Designing a minibinder for a bacterial HD domain protein

This site on a bacterial HD domain-containing protein poses a problem of mixed chemistry. Nonpolar side chains, which favor burial, lie close to acidic ones, which need water or polar partners. An 84-residue minibinder has to accommodate both. All structures and binding effects here are computed, and none is measured in a laboratory.

Target sequence: MSEVHQIPRDQVIKYLVGLFDQRGDSLYAGEPVSQTEHALQAASFAEAEGASSPLITAALLHDVGHLLTTLPEDCAEQGIDSEHESLGAEWLETYFGPEVTEPIRLHVAAKRYRCAVDSEYHATLSDASRLSLQLQGGPFTSDEVTQFDKHPQARDALRLRLWDEAAKIPNHVTPTLTHFQTYLEESLRPC

Starting binder: QPHRYHFRREDMRLAIEVLEELAELFPEYREALEDLAAALRSGAEEGDEEAGDRFFEMLREMRVDDEELRDVLRAMARFLRRRQ

In silico complex, binder last:
């Protein structure tokens, strides 16, 4: 039917809003918030801290990779076996610049960074969090920290990670998706 | 049509070790976590080519309320898939 080869620039915001409308409400049983609720909470935390339009956009769209797959709509396995941040950033870079895409691409690795540079954070991880860190490759090495620090969006990725971790509050009141649409428009690449 | 996941043997062994530790940390989920480990063990030790597909099918059916456990299982799924 539709081949999502390339969405025209003047249609992409409508397309993204439609993804949340069509696919953002279905999640696994036991998930504390829907995909739409998680996105709106992350964007709200970014807005409350006075983040730039690109970073608010990044917070809103950081999990969009889950919505971009062709998985059945009633299947909520996106959170367990997808690489959503890479898929999302890769798709988004057609339409948005690195100030949007790179915080998204980098924010999952932010835990490994933090474990390497903040020994107290590392020392206080729960046993479960230590196991997930091991599976992710362990704390960053000194070379990995240095490479991460060179990235122009490193700070924004670390901030986005904090909002992502916080955006799991059931029944938390947020602005609507329409409210954030202006930030999406401001963040689009120039024609 | 089912996708066949062909995990590396050493990756399956690491995942088995983590699942066994999780079973101790989350007694409510012990049986389900041990079943996941057994699925991977048939692949790692017996060459069962369907072990990866069963592992992901079982993971999809699992209902986990605990956010820390979900995070570890998500990291495990990503770890096993990265070598496909």
């Amino acid at each position: 039917m539709s081949e999502v080869h390339q969405i025209p620039r003047d249609q992409v915001i409508k397309y993204l809003v439609g993804l949340f409308d069509q696919r953002g409400d279905s999640l696994y049983a036991g998930e504390p918030v829907s995909q739409t609720e998680h996105a709106l909470q992350a964007a709200s935390f970014a807005e409350a801290e006075g983040a730039s339009s690109p970073l608010i956009t990044a917070a809103l769209l950081h999990d969009v990779g889950h919505l971009l797959t062709t998985l059945p709509e009633d299947c909520a396995e996106q959170g367990i076996d997808s690489e959503h941040e890479s898929l999302g950033a890769e798709w988004l870079e057609t339409y948005f610049g690195p100030e949007v895409t790179e915080p998204i691409r980098l924010h999952v690795a932010a835990k490994r960074y933090r474990c390497a540079v903040d020994s107290e954070y590392h020392a206080t991880l729960s046993d479960a969090s230590r196991l997930s860190l091991q599976l992710q490759g362990g704390p960053f090495t000194s070379d990995e920290v240095t490479q991460f620090d060179k990235h122009p969006q490193a700070r924004d990725a670390l901030r986005l990670r904090l909002w992502d971790e916080a955006a799991k509050i059931p029944n938390h009141v947020t602005p609507t998706l329409t409210h954030f649409q202006t930030y999406l428009e401001e963040s689009l690449r120039p024609c | 049509q089912p996708h066949r996941y062909h995990f590396r043997r050493e990756d399956m062994r690491l995942a088995i070790e983590v699942l066994e530790e999780l079973a101790e940390l989350f007694p409510e989920y012990r049986e389900a976590l041990e079943d996941l480990a057994a699925a991977l063990r048939s692949g790692a030790e017996e060459g069962d080519e369907e072990a990866g597909d069963r592992f992901f099918e079982m993971l999809r059916e699992m209902r986990v309320d605990d956010e820390e456990l979900r995070d570890v299982l998500r990291a495990m799924a990503r770890f096993l898939r990265r070598r496909q």

The binder's first and fourth helices meet the target's helical stretch from Asp127 to Leu135, and the fourth also reaches its loops. Every mutation is in the binder, and each variant is compared with the working design, the best so far.

1. Q: Would the R63Y variant bind less well than the working design?

A: No, it is predicted to bind about as well. Neither arginine nor tyrosine makes steady target contact from this loop, which may explain the indifference. The starting design stays.

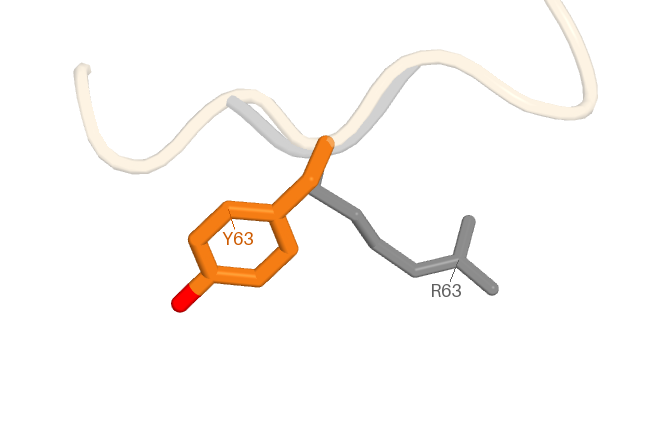
R63Y, with no target residue near enough to draw; close-ups show old side chains in gray, new ones in orange and target residues in blue. The close-ups each come from a single predicted structure, whose polar contacts are dashed; the text counts only contacts that most of the models share.

2. Q: Which direction does binding move with L22F and E68I?

A: Sharply downward in the prediction, with no reliable pose. Leu22 in helix 1 originally touches target Leu131, while Glu68 in helix 4 hydrogen-bonds to target Ser126. Isoleucine cannot make that bond and phenylalanine may crowd the interface, but their effects cannot be separated. Both are dropped.

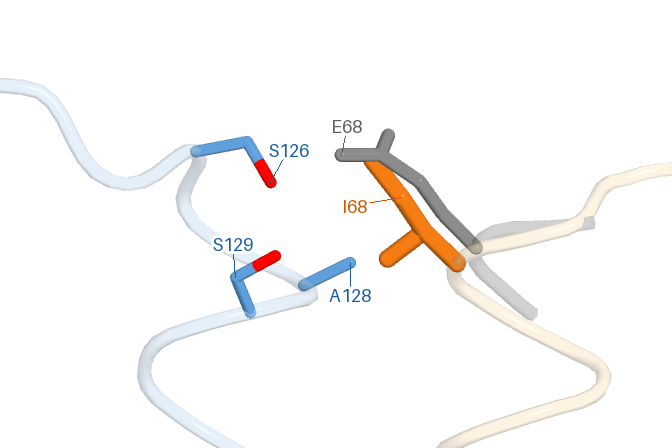
E68I laid onto the earlier pose, beside target Ser126, Ala128 and Ser129.

3. Q: How would binding shift with Y5R?

A: It is expected to stay about level. Neither loop side chain steadily touches the target. The pose moves, gaining contacts with target Ile80 and losing others, including binder Arg70's salt bridge to target Glu31. These changes may offset each other. Tyr5 stays.

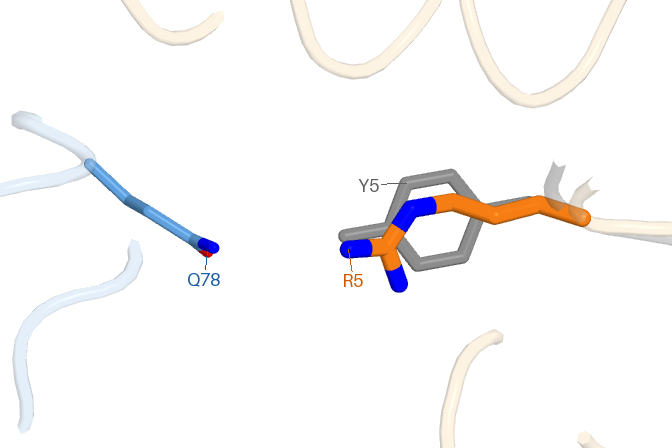
Y5R near target Gln78.

4. Q: What does R78M do to the interaction?

A: Nothing notable, by prediction. Arg78 in helix 4 hydrogen-bonds to the target's Ser82 backbone and His84, and forms a salt bridge with Glu85. Methionine keeps only the contact with target Glu83, suggesting those polar links add little net benefit here. It is not adopted.

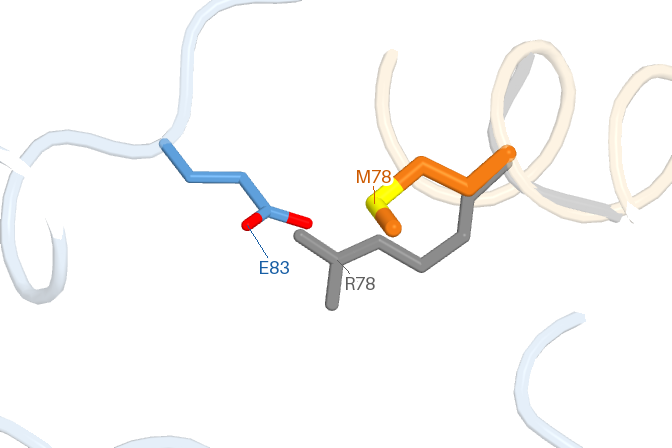
R78M beside target Glu83.

5. Q: If we swap in V18L, does the binder hold on any differently?

A: Yes, its predicted hold weakens. Val18 in helix 1 touches target Leu131 and Leu135, whereas leucine reaches only Leu135. Both are nonpolar, so valine's compact shape probably fits better, and it stays.

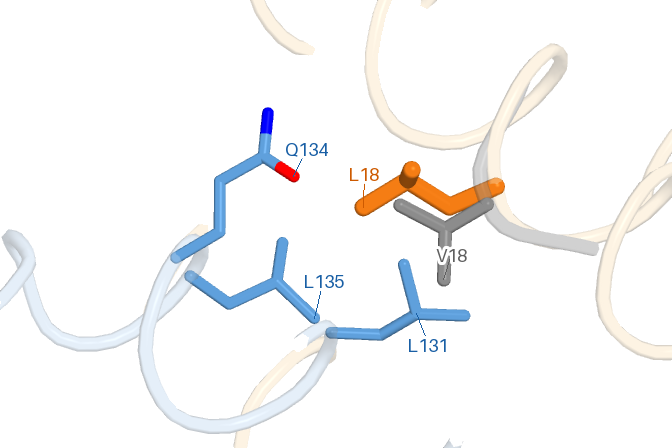
V18L with target Leu131, Gln134 and Leu135.

6. Q: May I ask whether E68Y reduces the binder's hold?

A: Yes, the computed hold is reduced. Tyrosine touches target Ala29 and Ala128 but loses the hydrogen bond to Ser126. The pose shifts, and binder Glu67 loses its salt bridge to target Lys168. Glu68 may help position helix 4, and it is retained.

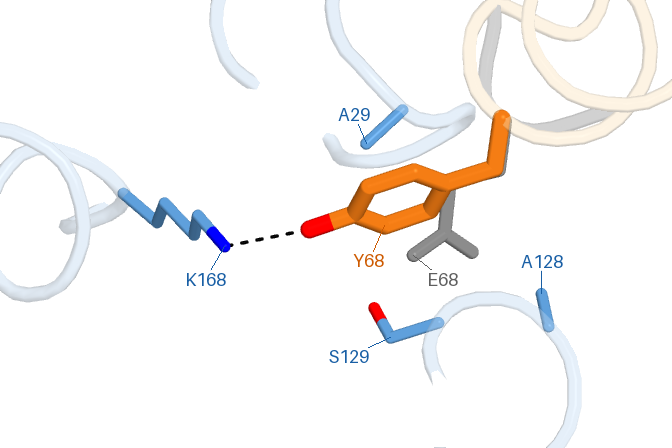
E68Y among target Ala29, Ala128, Ser129 and Lys168.

7. Q: Would L25W bind less well than the working design?

A: Yes, far less well in the prediction. Leu25 in helix 1 rests against target Asp127. Tryptophan also reaches Ala128 and Leu131, but binder Glu21 loses Leu131 and contacts elsewhere disappear. The large ring plausibly disturbs its neighbors' fit, so leucine stays.

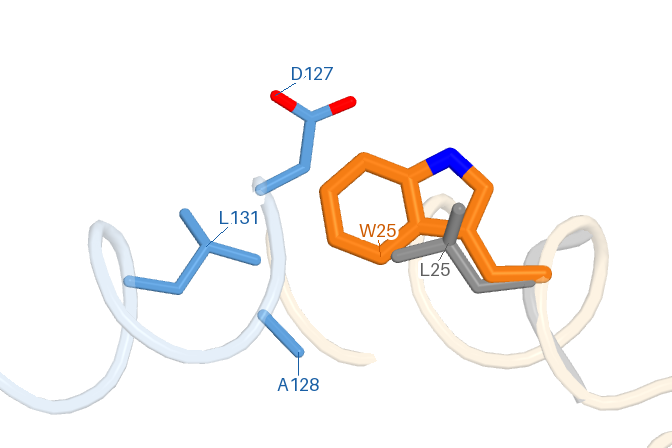
L25W against target Asp127, Ala128 and Leu131.

8. Q: Which way does binding move with R74N?

A: Predicted binding stays flat. Arg74 in helix 4 has no steady partner, and asparagine only grazes the target loop from Gly79 to Ser82, so little seems at stake. The working design is unchanged.

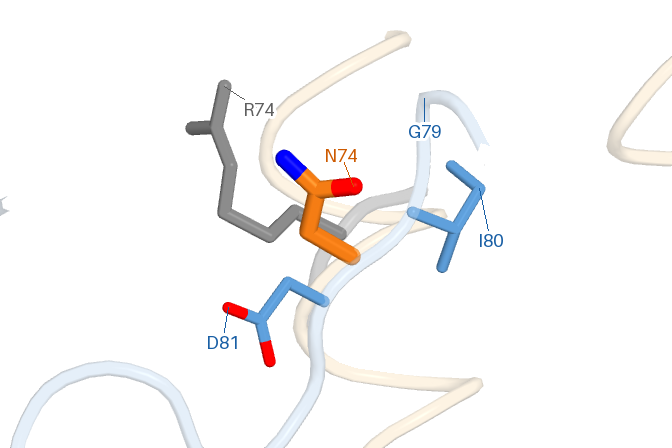
R74N near target Gly79, Ile80 and Asp81.

9. Q: How would binding shift with D65E and A75F?

A: It is predicted to strengthen. In helix 4, Ala75 touches target Ser132 and Leu135, while phenylalanine reaches Val108 and Gln136, possibly filling unused space. Loop residue Asp65 only brushes target Gly30, whereas Glu65 makes a backbone-to-backbone hydrogen bond with it. Binder Asp71 also gains a hydrogen bond to target Ser132, and binder Arg82 a salt bridge to target Glu83. Neither mutation can claim sole credit, and both enter the working design.

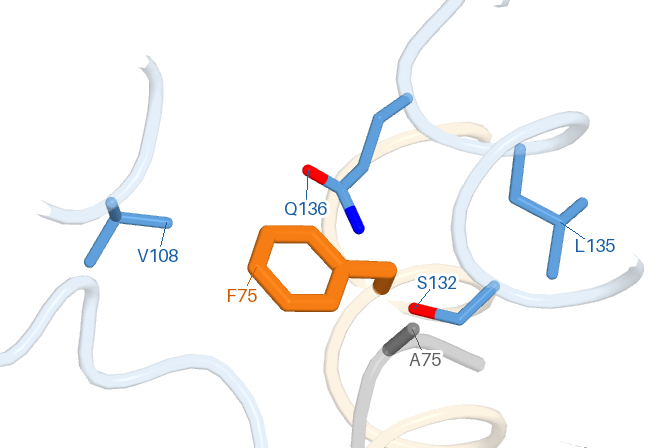
A75F with target Val108, Ser132, Leu135 and Gln136.

10. Q: What do M76Y and R81Y do to the interaction?

A: They loosen it greatly in the prediction, leaving no dependable pose. In the working design's helix 4, Met76 touches target Leu135 and Arg81 pairs with target Asp81. Added bulk, lost charge or both could be responsible. Neither is kept.

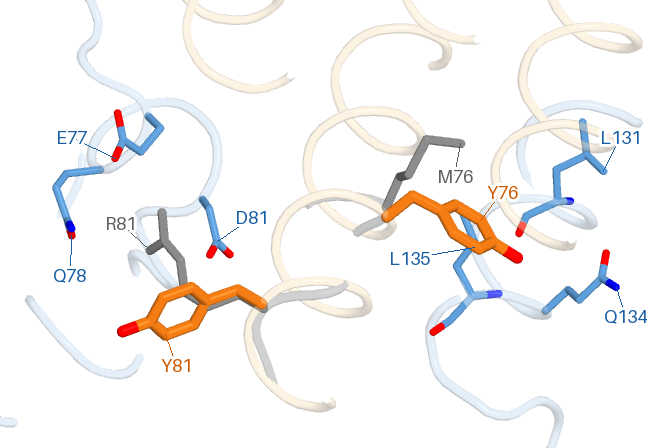
R81Y and M76Y laid onto the earlier pose, near target Asp81, Leu131 and Leu135.

11. Q: With R78P, does the binder hold on any differently?

A: Yes, it is expected to lose some hold. Proline keeps contact with target Glu83 but gives up Asp81 and the Glu85 salt bridge, and nearby binder residues lose contacts too. Since methionine is tolerated in the starting design, proline's disruption of the helix seems a likelier cause than lost charge. Arg78 stays.

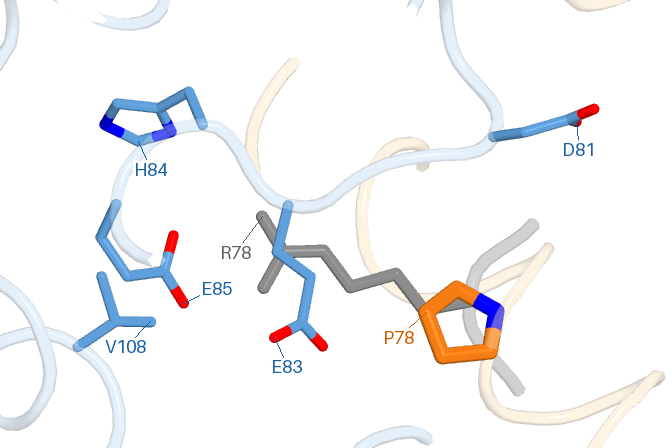
R78P with target Asp81, Glu83, His84 and Glu85.

12. Q: Do R60D and E68K reduce the binder's hold?

A: Yes, the modelled hold is weaker. Position 60 in helix 3 still touches target Ala76, but now brings negative charge toward an acidic stretch. Lys68 keeps target Ala128 and, like tyrosine before it, loses the Ser126 hydrogen bond. Either reversal could hurt, and both are discarded.

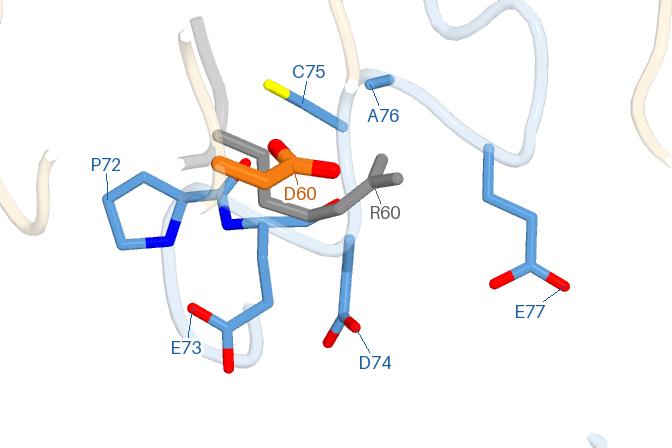
R60D near target Glu73, Asp74, Ala76 and Glu77.

13. Q: Would R74Q with M76I bind less well than the working design?

A: Yes, predicted binding falls. Arg74 now lies against target Ile80, which glutamine only skims. Ile76 preserves methionine's contact with target Leu135, but binder Val72 loses target Ser132. The branched side chain may alter helix packing, though neither mutation is isolated. Neither is adopted.

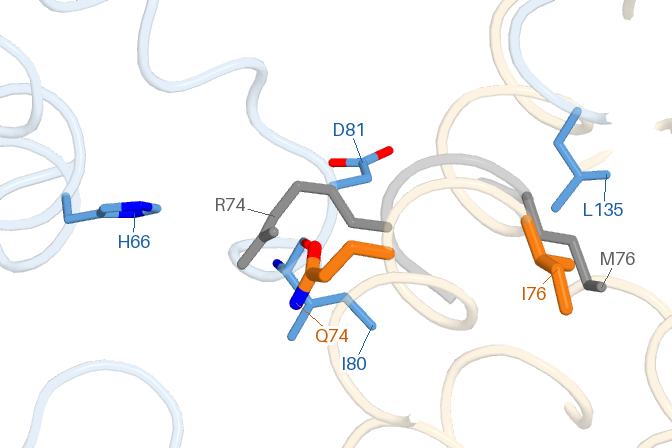
R74Q and M76I with target His66, Ile80, Asp81 and Leu135.

14. Q: Which direction does binding move with V72Y and R78V?

A: Steeply downward by prediction, and no trustworthy pose emerges. Val72 in helix 4 normally sits against target Ala128 and Ser132, where tyrosine may not fit. Valine at 78 removes the charge that pairs with target Glu85 and generally suits helices less well. The blame cannot be divided, and both are dropped.

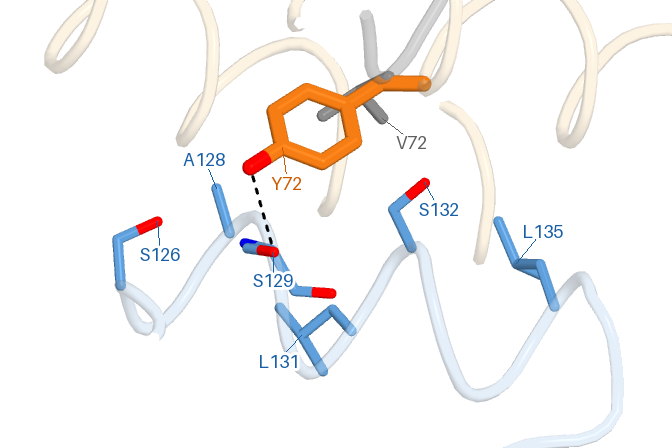
V72Y with target Ala128, Leu131, Ser132 and Leu135.

15. Q: How would binding shift with D71E?

A: It is expected to strengthen. Asp71 in helix 4 hydrogen-bonds to target Ser132, while the longer glutamate only grazes it, so the contacts do not explain the gain. Glutamate's greater preference for helices is one possibility. D71E joins the working design.

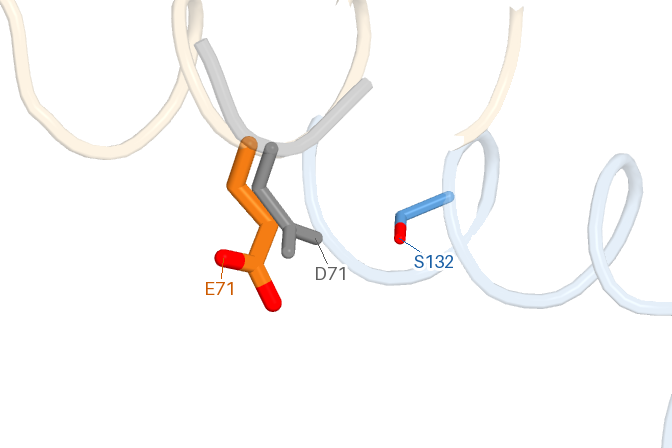
D71E beside target Ser132.

16. Q: What do E65F and F79W do to the interaction?

A: They are predicted to loosen it severely. Glu65 rests against target Ala29, whereas phenylalanine only brushes Tyr28 through Glu31. In helix 4, Trp79 keeps phenylalanine's contact with target Leu135, but binder Val18 loses that partner. Binder Arg70 also loses its hydrogen bond to the target's Ala29 backbone. Either ring might displace neighbors, and neither is kept.

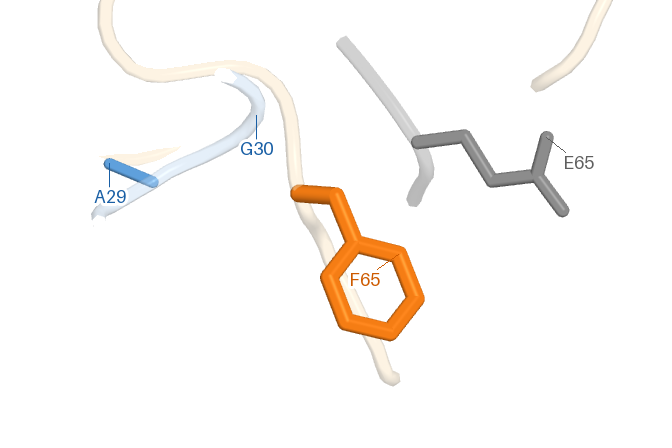
E65F beside target Ala29 and Gly30.

17. Q: With Y5R and F79M, does the binder hold on any differently?

A: Yes, the predicted hold weakens. Arg5 loses tyrosine's faint contact with target Glu77. Met79 still touches target Leu135, but binder Arg78 loses its salt bridge to target Asp81. Y5R alone is neutral in the starting design, which points tentatively to the loss of Phe79's ring. Both are discarded.

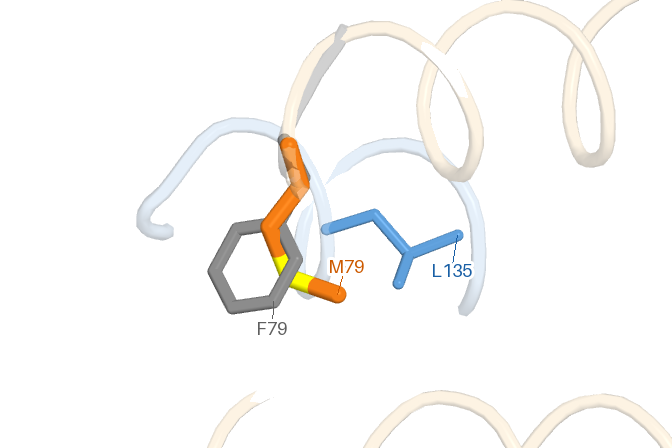
F79M beside target Leu135.

The best design is variant 15, carrying D65E, D71E and A75F. It is predicted to bind far better than the start, with a confidently modelled interface.

Final binder: QPHRYHFRREDMRLAIEVLEELAELFPEYREALEDLAAALRSGAEEGDEEAGDRFFEMLREMRVEDEELREVLRFMARFLRRRQ

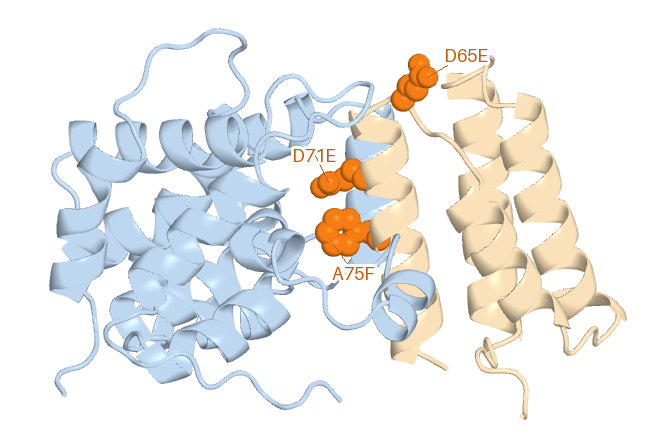
The final complex, with the target in pale blue, the binder in pale orange and the changed side chains as orange spheres.

For this target, the predictions favor a closely fitted nonpolar core. Binder Val18, Leu22, Met76 and Phe79 cover target Leu131 and Leu135, while Leu25, Phe26 and Val72 meet target Asp127, Ala128 and Ser132. Binder Phe75, introduced together with Glu65, extends the core toward target Val108 and Gln136.

Around that core, they favor binder Glu68 for its hydrogen bond to target Ser126, and glutamate over aspartate at 71. In the final model, binder Glu67 pairs with target Lys168, and arginines at 4, 70, 78, 81 and 82 meet the target's acidic residues, although methionine can replace Arg78 in the starting design.

The predictions argue against larger side chains at binder positions 18 and 25, tyrosine at 68 and proline at 78. Larger rings at 22, 65, 72, 76 and 79 also look risky, though that evidence comes only from paired mutations.